Reshaping a nanobody's interface with an ArnR1-like protein

The target is an ArnR1-like winged helix-turn-helix domain-containing protein from Orenia metallireducens, and the binder is a 120-residue nanobody. Every structure and change in binding described here comes from a computational model that evaluates predicted interfaces, not from measurement.

Target sequence: MNSFTSTFSSINESKILKCLYFSYQPNYIYRMKEKGFNKIDLLRTLEKALEHGLVQIDLHEYNSDKNIVCLTSKGKRYVESMLKDNVV

Starting design: EVQLVESGGGLVQAGGSLRLSCAASGFTLSRATNYWYRQAPGKEREWVAAITKVGIIDYADSVKGRFTISRDNSKNTVYLQMNSLKPEDTAVYYCNVFRFYADGSEVNYWGQGTQVTVSS

Predicted starting complex, target first:
Amino acid sequence: MNSFTSTFSSINESKILKCLYFSYQPNYIYRMKEKGFNKIDLLRTLEKALEHGLVQIDLHEYNSDKNIVCLTSKGKRYVESMLKDNVV
Amino acid sequence: EVQLVESGGGLVQAGGSLRLSCAASGFTLSRATNYWYRQAPGKEREWVAAITKVGIIDYADSVKGRFTISRDNSKNTVYLQMNSLKPEDTAVYYCNVFRFYADGSEVNYWGQGTQVTVSS
């Protein structure tokens, strides 16, 4: 089974990963919260992406909203593959 | 065997406070995302608060500023401090533990719930 299609198959999961791909760094978690995603979808997609090594999170000592989230090299390739599959 | 046991519910006057606890056995809470959900009579279960394994915290808009989620890893317990309670907060409150693993498997455990009743 293709792990990419089974792992992040919902439209909201795709949108969140694509948003990370196009975001400028540093991308603070509060900026992701401001994008209007369903809050549970955001939290679960980020945790799933962490488990798969697609994102890394640079932890702020006091304020989790100031955590910085970015795609890893693996995460960038995953999103680029996703974008390529949508070529007409 | 994984068990989640909620406690701390009860009857409280509007404006009051309660602290809910969810004690876990058979699973280390800090290795997953811990959620509080609630379900009022005649309504769908709704999300209230979350703390992820890496410590990202968020709240439903209806409770933000009034409720605080926290976790005590030494007691394997997650808490919900509920302040400035309103009659609209009346519900059964559920503890939930969720983790997605890289191999595609997941854990998704629920407690039995604790009743919170806020009187006007």

Residues are numbered sequentially along each chain, not by an antibody scheme. The starting design sits on a largely helical surface. Its CDR2 loop covers the target's hydrophobic Leu43, Leu50 and Ile57, while binder Asp58 and Asp61 pair with target Lys39. Framework Trp47 lies against target Lys39 and Ile40. In CDR3, Phe98 rests on target Arg44, and Phe100 on target Lys48 and His52.

Each variant is made from the best design so far, the incumbent, and compared with it. Edited residues are always the binder's, and the partners they touch are the target's.

1. T33H+A102Y enlarges Thr33 in CDR1, which grazes target Glu47, and Ala102 in CDR3, which grazes Glu51 and His52. The variant is predicted to bind far worse. It has no reliable pose, so crowding by the new rings is only a possible explanation.

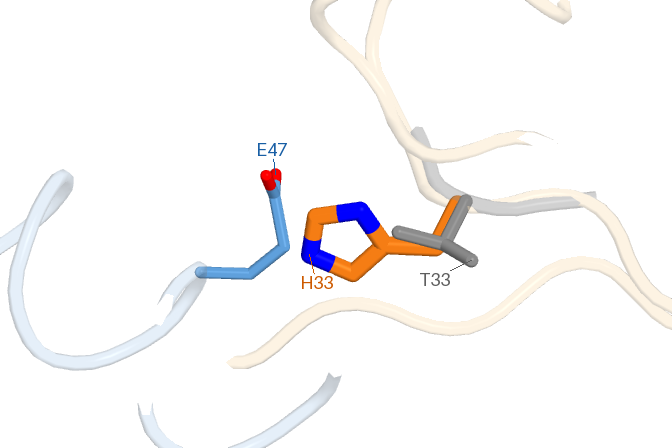
T33H is laid onto the incumbent's pose near target Glu47, with the old side chain gray, the new one orange and the target blue. Dashes in these pictures mark polar contacts in a single prediction; the discussion ignores those that don't recur across predictions.

2. T33S+D58L trims Thr33 beside target Glu47 and replaces Asp58, which forms salt bridges with Lys33 and Lys39. The modelled interface deteriorates. No dependable pose emerges, but leucine cannot offset the charge of the lysines, which may account for the loss.

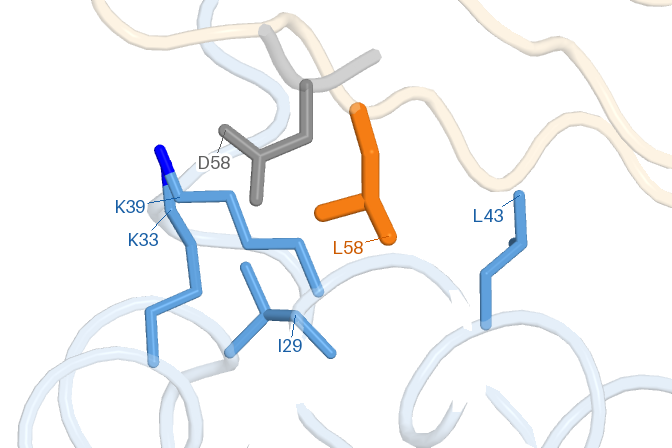
D58L is shown with target Ile29, Lys33, Lys39 and Leu43.

3. Y35P+K53P puts prolines in place of Tyr35, which touches target Ile40 and hydrogen-bonds to Arg44, and Lys53, which pairs with Glu51. The combination is computed to be strongly unfavorable, and its placement is uncertain. Proline restricts the backbone and lacks an amide hydrogen, so either edit could distort the binding surface.

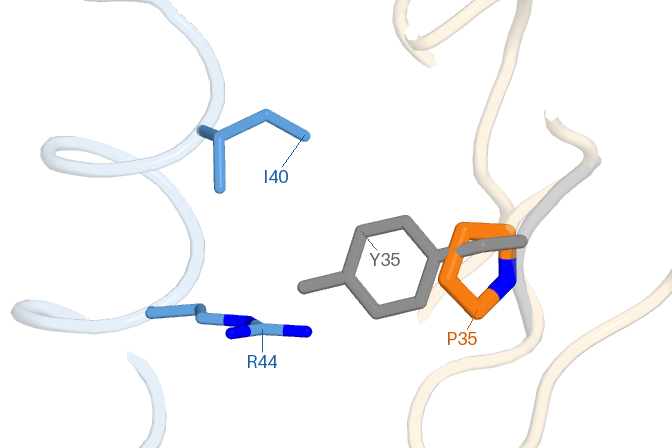
Y35P is overlaid on the incumbent's pose beside target Ile40 and Arg44.

4. I56M+D58S alters CDR2, where Ile56 rests on target Ile57 and Asp58 pairs with Lys33 and Lys39. The edits are predicted to be damaging. The new contacts cannot be assigned, though lost charge and a more flexible side chain are both plausible costs.

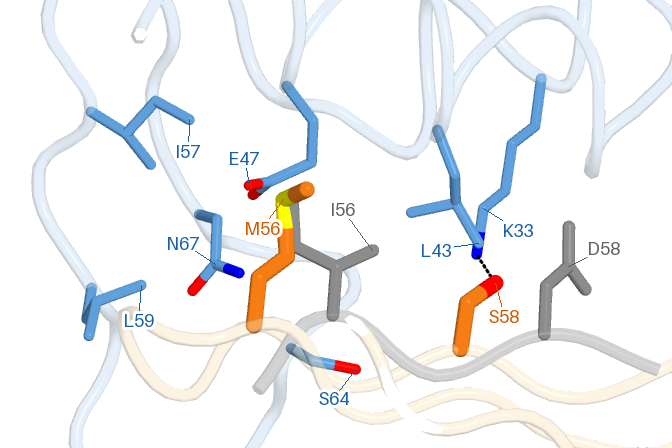
I56M+D58S is shown among target residues including Lys33, Leu43, Ile57 and Leu59.

5. D58G+F100Y removes the acid facing target Lys33 and Lys39 and adds a hydroxyl to the ring lying on Lys48 and His52. Predicted binding is much worse, with no trustworthy pose. Losing Asp58 is again a suspect, although the tyrosine may contribute.

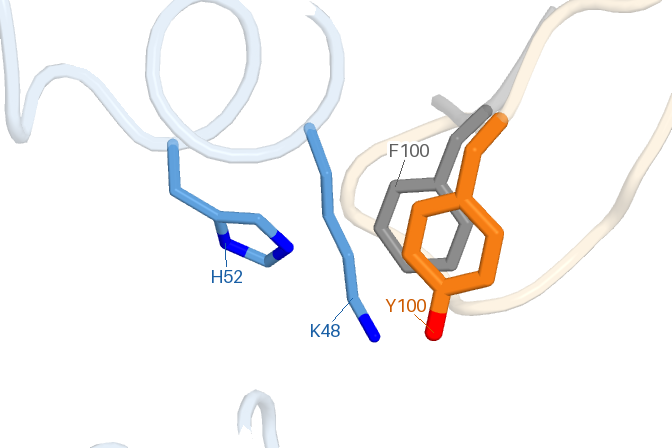
F100Y is shown beside target Lys48 and His52.

6. F98D+A102S replaces Phe98, which lies against target Arg44, and Ala102, at the fringe of Glu51 and His52. The modelled interface improves greatly, and this variant becomes the incumbent. Asp98 forms a salt bridge with Arg44, and Ser102 makes a backbone hydrogen bond to Glu51. Binder Phe100 gains packing on Arg44 and Glu47, and binder Gly55 a backbone hydrogen bond to Ser64. In exchange, binder Tyr35 loses its bond to Arg44, Val54 its packing on Leu50, and Arg99 its bridge to Glu51. Charge pairing and this wider resettling may both help, but neither edit can be credited alone.

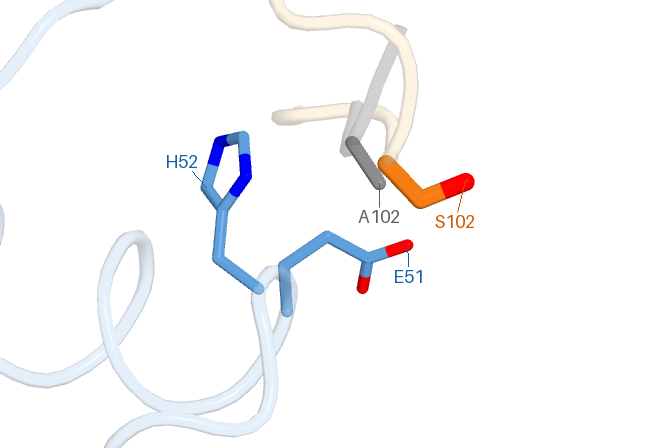
A102S is shown with target Glu51 and His52.

7. T33G+F100L shrinks Thr33, near target Glu47, and Phe100, now nestled among Arg44, Glu47, Lys48 and Glu51. The pair is predicted to be very harmful. No pose is secure, but leucine may cover those long side chains less well than a flat ring, and glycine may loosen CDR1.

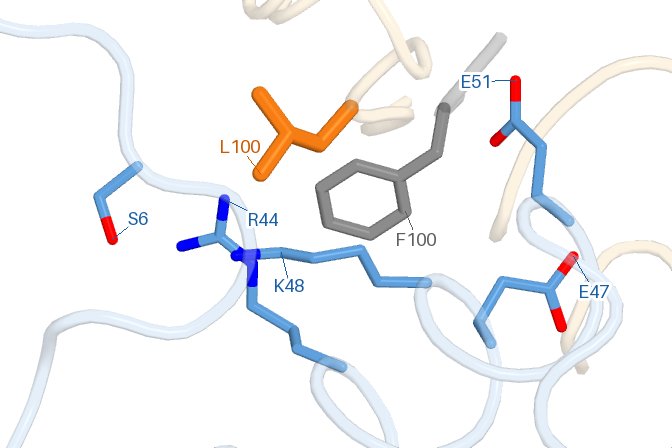
F100L is shown with target Ser6, Arg44, Glu47, Lys48 and Glu51.

8. Y35F+Y101R changes Tyr35, which lies on target Ile40, and Tyr101, which only brushes Glu51 and His52. The result is computed to be highly unfavorable. The variant cannot be placed reliably, and the modest original contacts do not explain so large a loss.

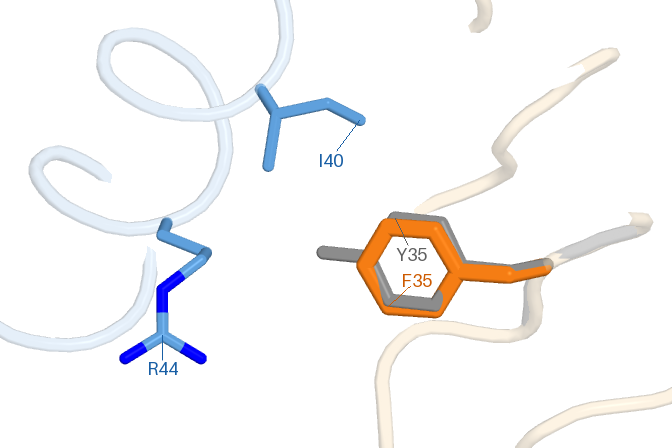
Y35F is superimposed on the incumbent's pose near target Ile40 and Arg44.

9. T52I+K53S edits neighbors in CDR2. Thr52 touches target Leu43 and Glu47, while Lys53 has a backbone hydrogen bond to Glu47 and a salt bridge with Glu51. The variant is predicted to bind far better and takes over as incumbent, carrying F98D+A102S with it. Ile52 rests on Leu43, and Ser53 keeps the backbone bond while adding a side-chain hydrogen bond to Glu47. Binder Thr33 also bonds to Glu47, and binder Val54 returns to Leu50. Better hydrophobic matching and hydroxyl partners for the glutamate together seem to outweigh the lost bridge.

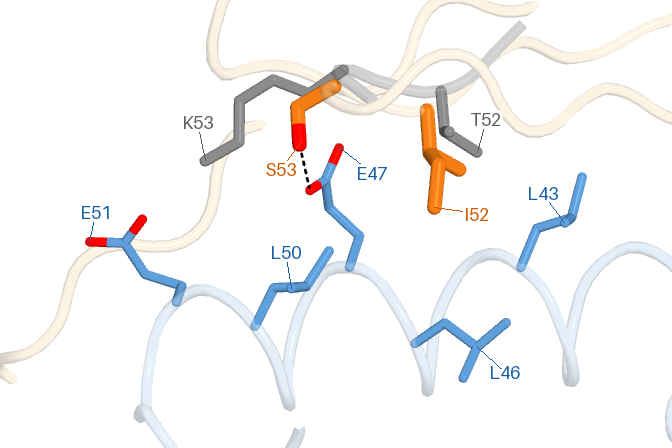
T52I+K53S is shown with target Leu43, Leu46, Glu47, Leu50 and Glu51.

10. R31K+S102V changes partners of target Glu51, which Arg31 holds by a salt bridge and Ser102 by a backbone hydrogen bond. The edits are predicted to be tolerated, with no clear gain, so the incumbent stays. Lys31 makes no lasting contact, while Val102 leans on Glu51. Either the packing compensates or those polar contacts matter little.

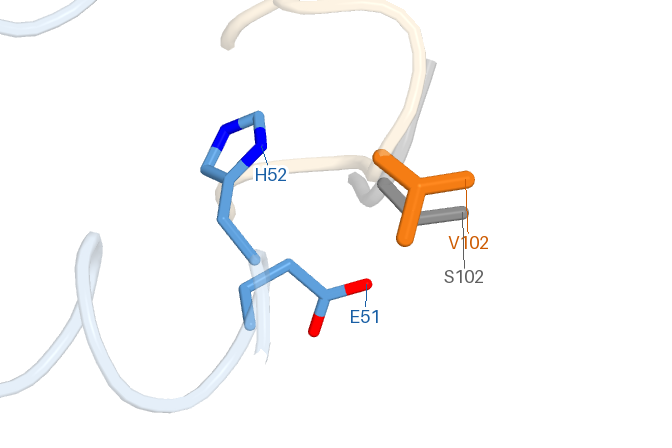
S102V is shown next to target Glu51 and His52.

11. D58Q+Y101R neutralizes Asp58, which touches target Lys33 and pairs with Lys39, and puts a positive charge where Tyr101 skims Glu51 and His52. The modelled interface deteriorates sharply. Gln58 touches both lysines and Leu43 but forms no salt bridge, and Arg101 stays peripheral. Extra packing seems a poor substitute for the acid, although Y101R may share the blame.

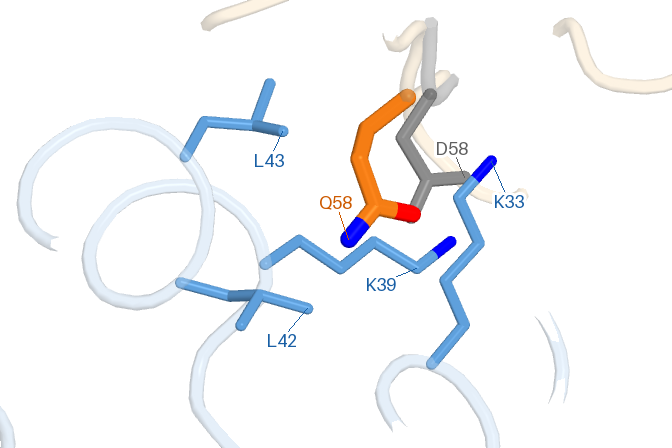
D58Q is shown with target Lys33, Lys39, Leu42 and Leu43.

12. I52W+E106G enlarges Ile52, seated on target Leu43, and removes the Glu106 side chain that pairs with Arg44. This is predicted to be severely damaging, and the pose is unresolved. Tryptophan may be too bulky here, while glycine gives up a charge and could make CDR3 more mobile.

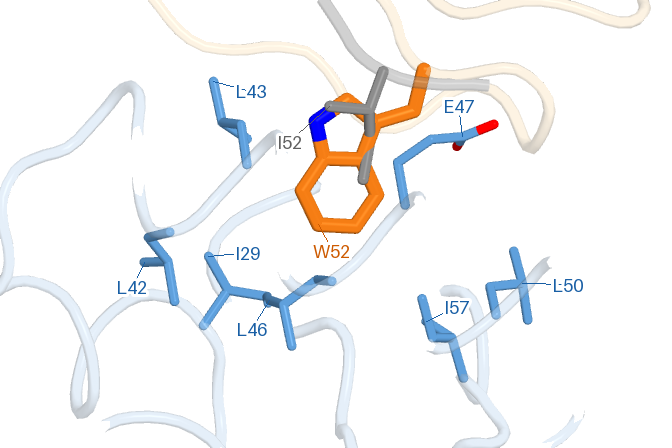
I52W is shown among target residues including Leu43, Leu46, Glu47 and Leu50.

13. Y59S+G104N replaces Tyr59, which has a backbone hydrogen bond to target Lys39, and Gly104, which scarcely reaches His52. Predicted binding is essentially unchanged, and the edits are not kept. Ser59 retains the backbone bond, suggesting that the ring is dispensable. Asn104 hydrogen-bonds to Thr7 and His52, and binder Asp58 gains a bridge to Lys33, yet these additions bring no net advantage.

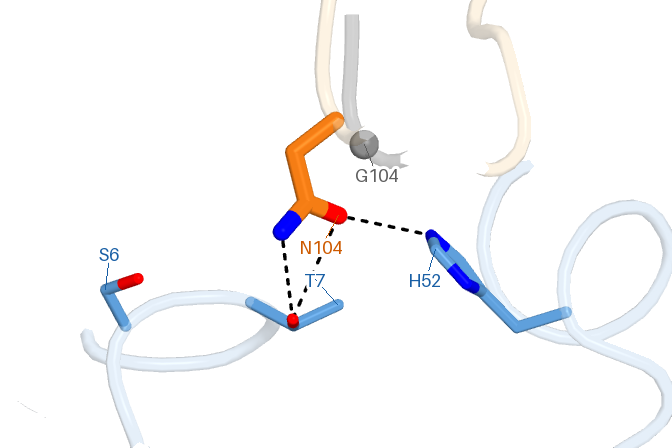
G104N is shown with target Ser6, Thr7 and His52.

14. D98K+Y101R reverses the charge paired with target Arg44 and replaces Tyr101 at the edge of Glu51 and His52. The variant is computed to be unfavorable. Lys98 finds no stable partner, Arg101 remains marginal, and binder Ser102 loses its bond to Glu51. Repulsion between Lys98 and Arg44 is a reasonable inference, though Y101R may also play a part.

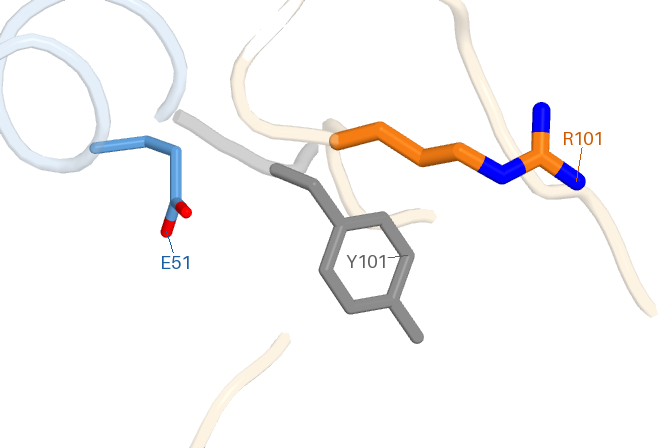
Y101R is shown beside target Glu51.

15. I52T+I56T puts threonines where Ile52 touches target Leu43 and Ile56 touches Ile29 and Leu43. The variant is predicted to bind much worse and has no convincing pose. Threonine keeps the branched shape but is smaller and more polar, so it probably covers this hydrophobic patch poorly.

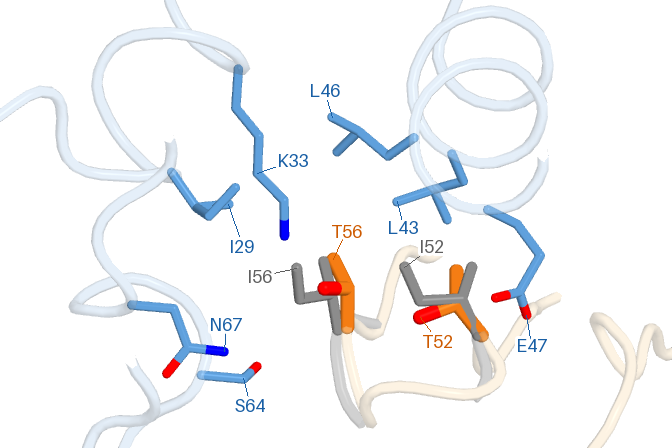
I52T+I56T is laid onto the incumbent's pose near target residues including Ile29, Leu43 and Leu46.

16. Y35S+D98L shortens Tyr35, now only loosely touching target Ile40 and Arg44, and replaces the acid paired with Arg44. The pair is predicted to be harmless but no better, leaving the incumbent in place. Ser35 grazes Ile40, Leu98 lies against Arg44, and binder Asp58 gains contact with Leu43. Binder Ser102 loses its bond to Glu51, and binder Glu106 its bridge to Arg44. Nonpolar contact with the arginine can apparently stand in for charge pairing in this setting.

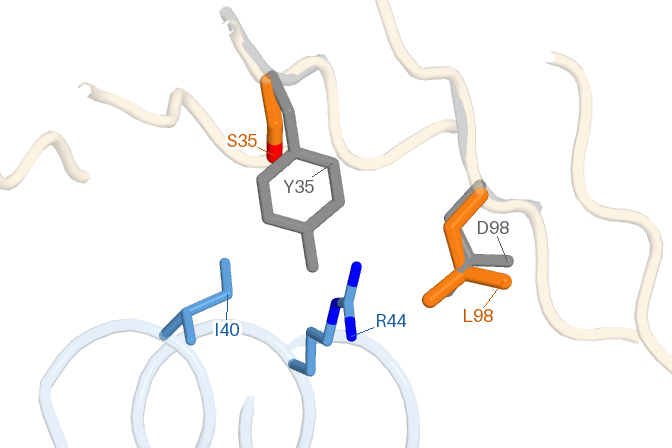
Y35S+D98L is shown with target Ile40 and Arg44.

17. I56M+F100Q changes Ile56, on target Ile29 and Leu43, and Phe100, which spans Arg44, Glu47, Lys48 and Glu51. The modelled interface deteriorates badly. Met56 shifts to target Ile57, Leu59 and Asn67, and Gln100 keeps only Lys48. Target Lys33 loses its backbone bond with binder Ile57 and trades packing for a salt bridge with Asp58. Lost hydrophobic cover probably outweighs that bridge and a new hydrogen bond from binder Ser102 to Glu51.

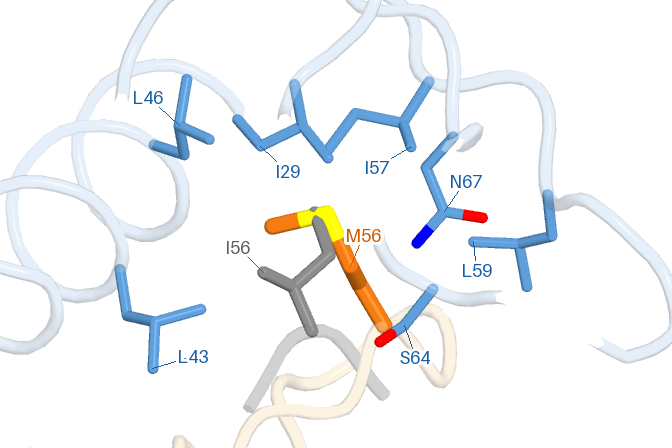
I56M is shown among target residues including Ile29, Leu43, Ile57, Leu59 and Asn67.

18. A50M+S53Y enlarges Ala50, which just reaches target Leu43, and Ser53, which hydrogen-bonds to Glu47. The edits are computed to be very unfavorable. Met50 meets Ile40 and Leu43, and Tyr53 lies on Glu47 and Leu50, keeping the backbone bond but not the side-chain one. Binder Ser102 also loses its bond to Glu51. The added bulk may disturb a close polar fit.

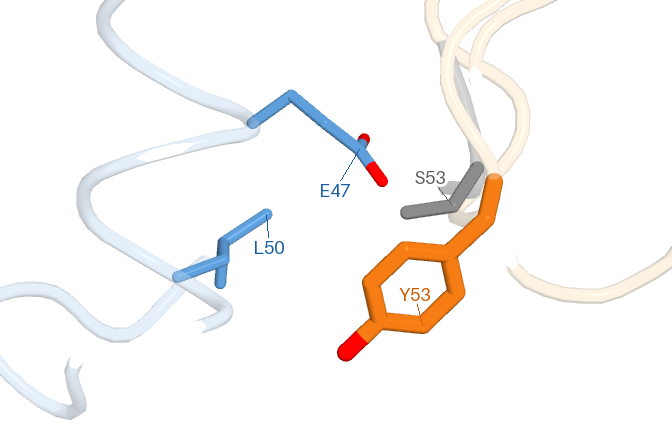
S53Y is shown with target Glu47 and Leu50.

19. D58Q+E106Q turns the acids paired with target Lys39 and Arg44, respectively, into neutral amides. The change is predicted to be highly damaging. Gln58 touches Lys33, Lys39 and Leu43 without a salt bridge, Gln106 hardly reaches Arg44, and binder Phe100 loses its packing on Glu51. Since variant 16 tolerates losing the Glu106 bridge, position 58 is the likelier cause.

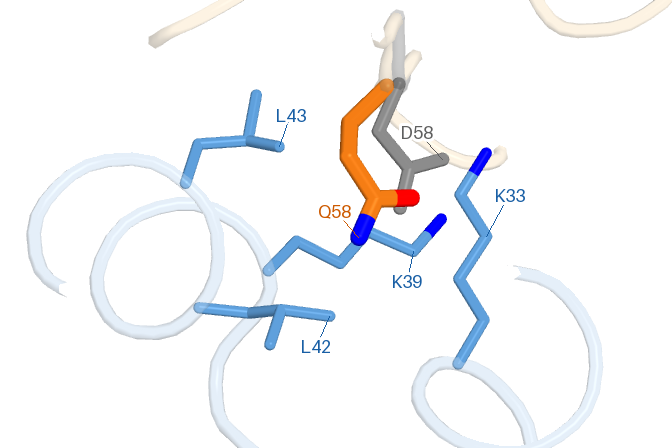
D58Q is shown amid target Lys33, Lys39, Leu42 and Leu43.

The best design overall is variant 9, which carries T52I+K53S+F98D+A102S. It is predicted to bind far better than the starting design, and its interface is modelled with confidence.

Final design: EVQLVESGGGLVQAGGSLRLSCAASGFTLSRATNYWYRQAPGKEREWVAAIISVGIIDYADSVKGRFTISRDNSKNTVYLQMNSLKPEDTAVYYCNVDRFYSDGSEVNYWGQGTQVTVSS

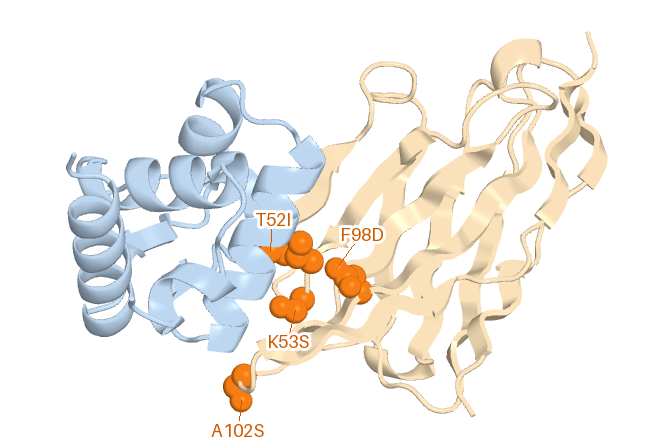
The whole final complex is shown with the target pale blue, the binder pale orange and the side chains that differ from the start as orange spheres.

Against this target, the predictions favor a hydrophobic CDR2 flanked by well-matched polar groups, although paired edits make each single-position preference an inference. Branched nonpolar side chains at binder positions 52, 54 and 56 cover target Ile29, Leu43, Leu50, Ile57 and Leu59. Small hydroxyl residues at 33 and 53 suit target Glu47, and phenylalanine at 100 spreads across the helix from target Arg44 to Glu51.

The predictions also favor Asp58 facing target Lys39, since every variant that replaces it fares worse. Binder Asp98 and Glu106 complement target Arg44, though leucine at 98 is tolerated alongside Ser35. Positions 31, 59, 102 and 104 allow some latitude. The changes to avoid are neutralizing Asp58, replacing Phe100 or Ile56, adding large aromatics at 52 or 53, placing positive charge at 98 or 101, and introducing proline at 35 or 53.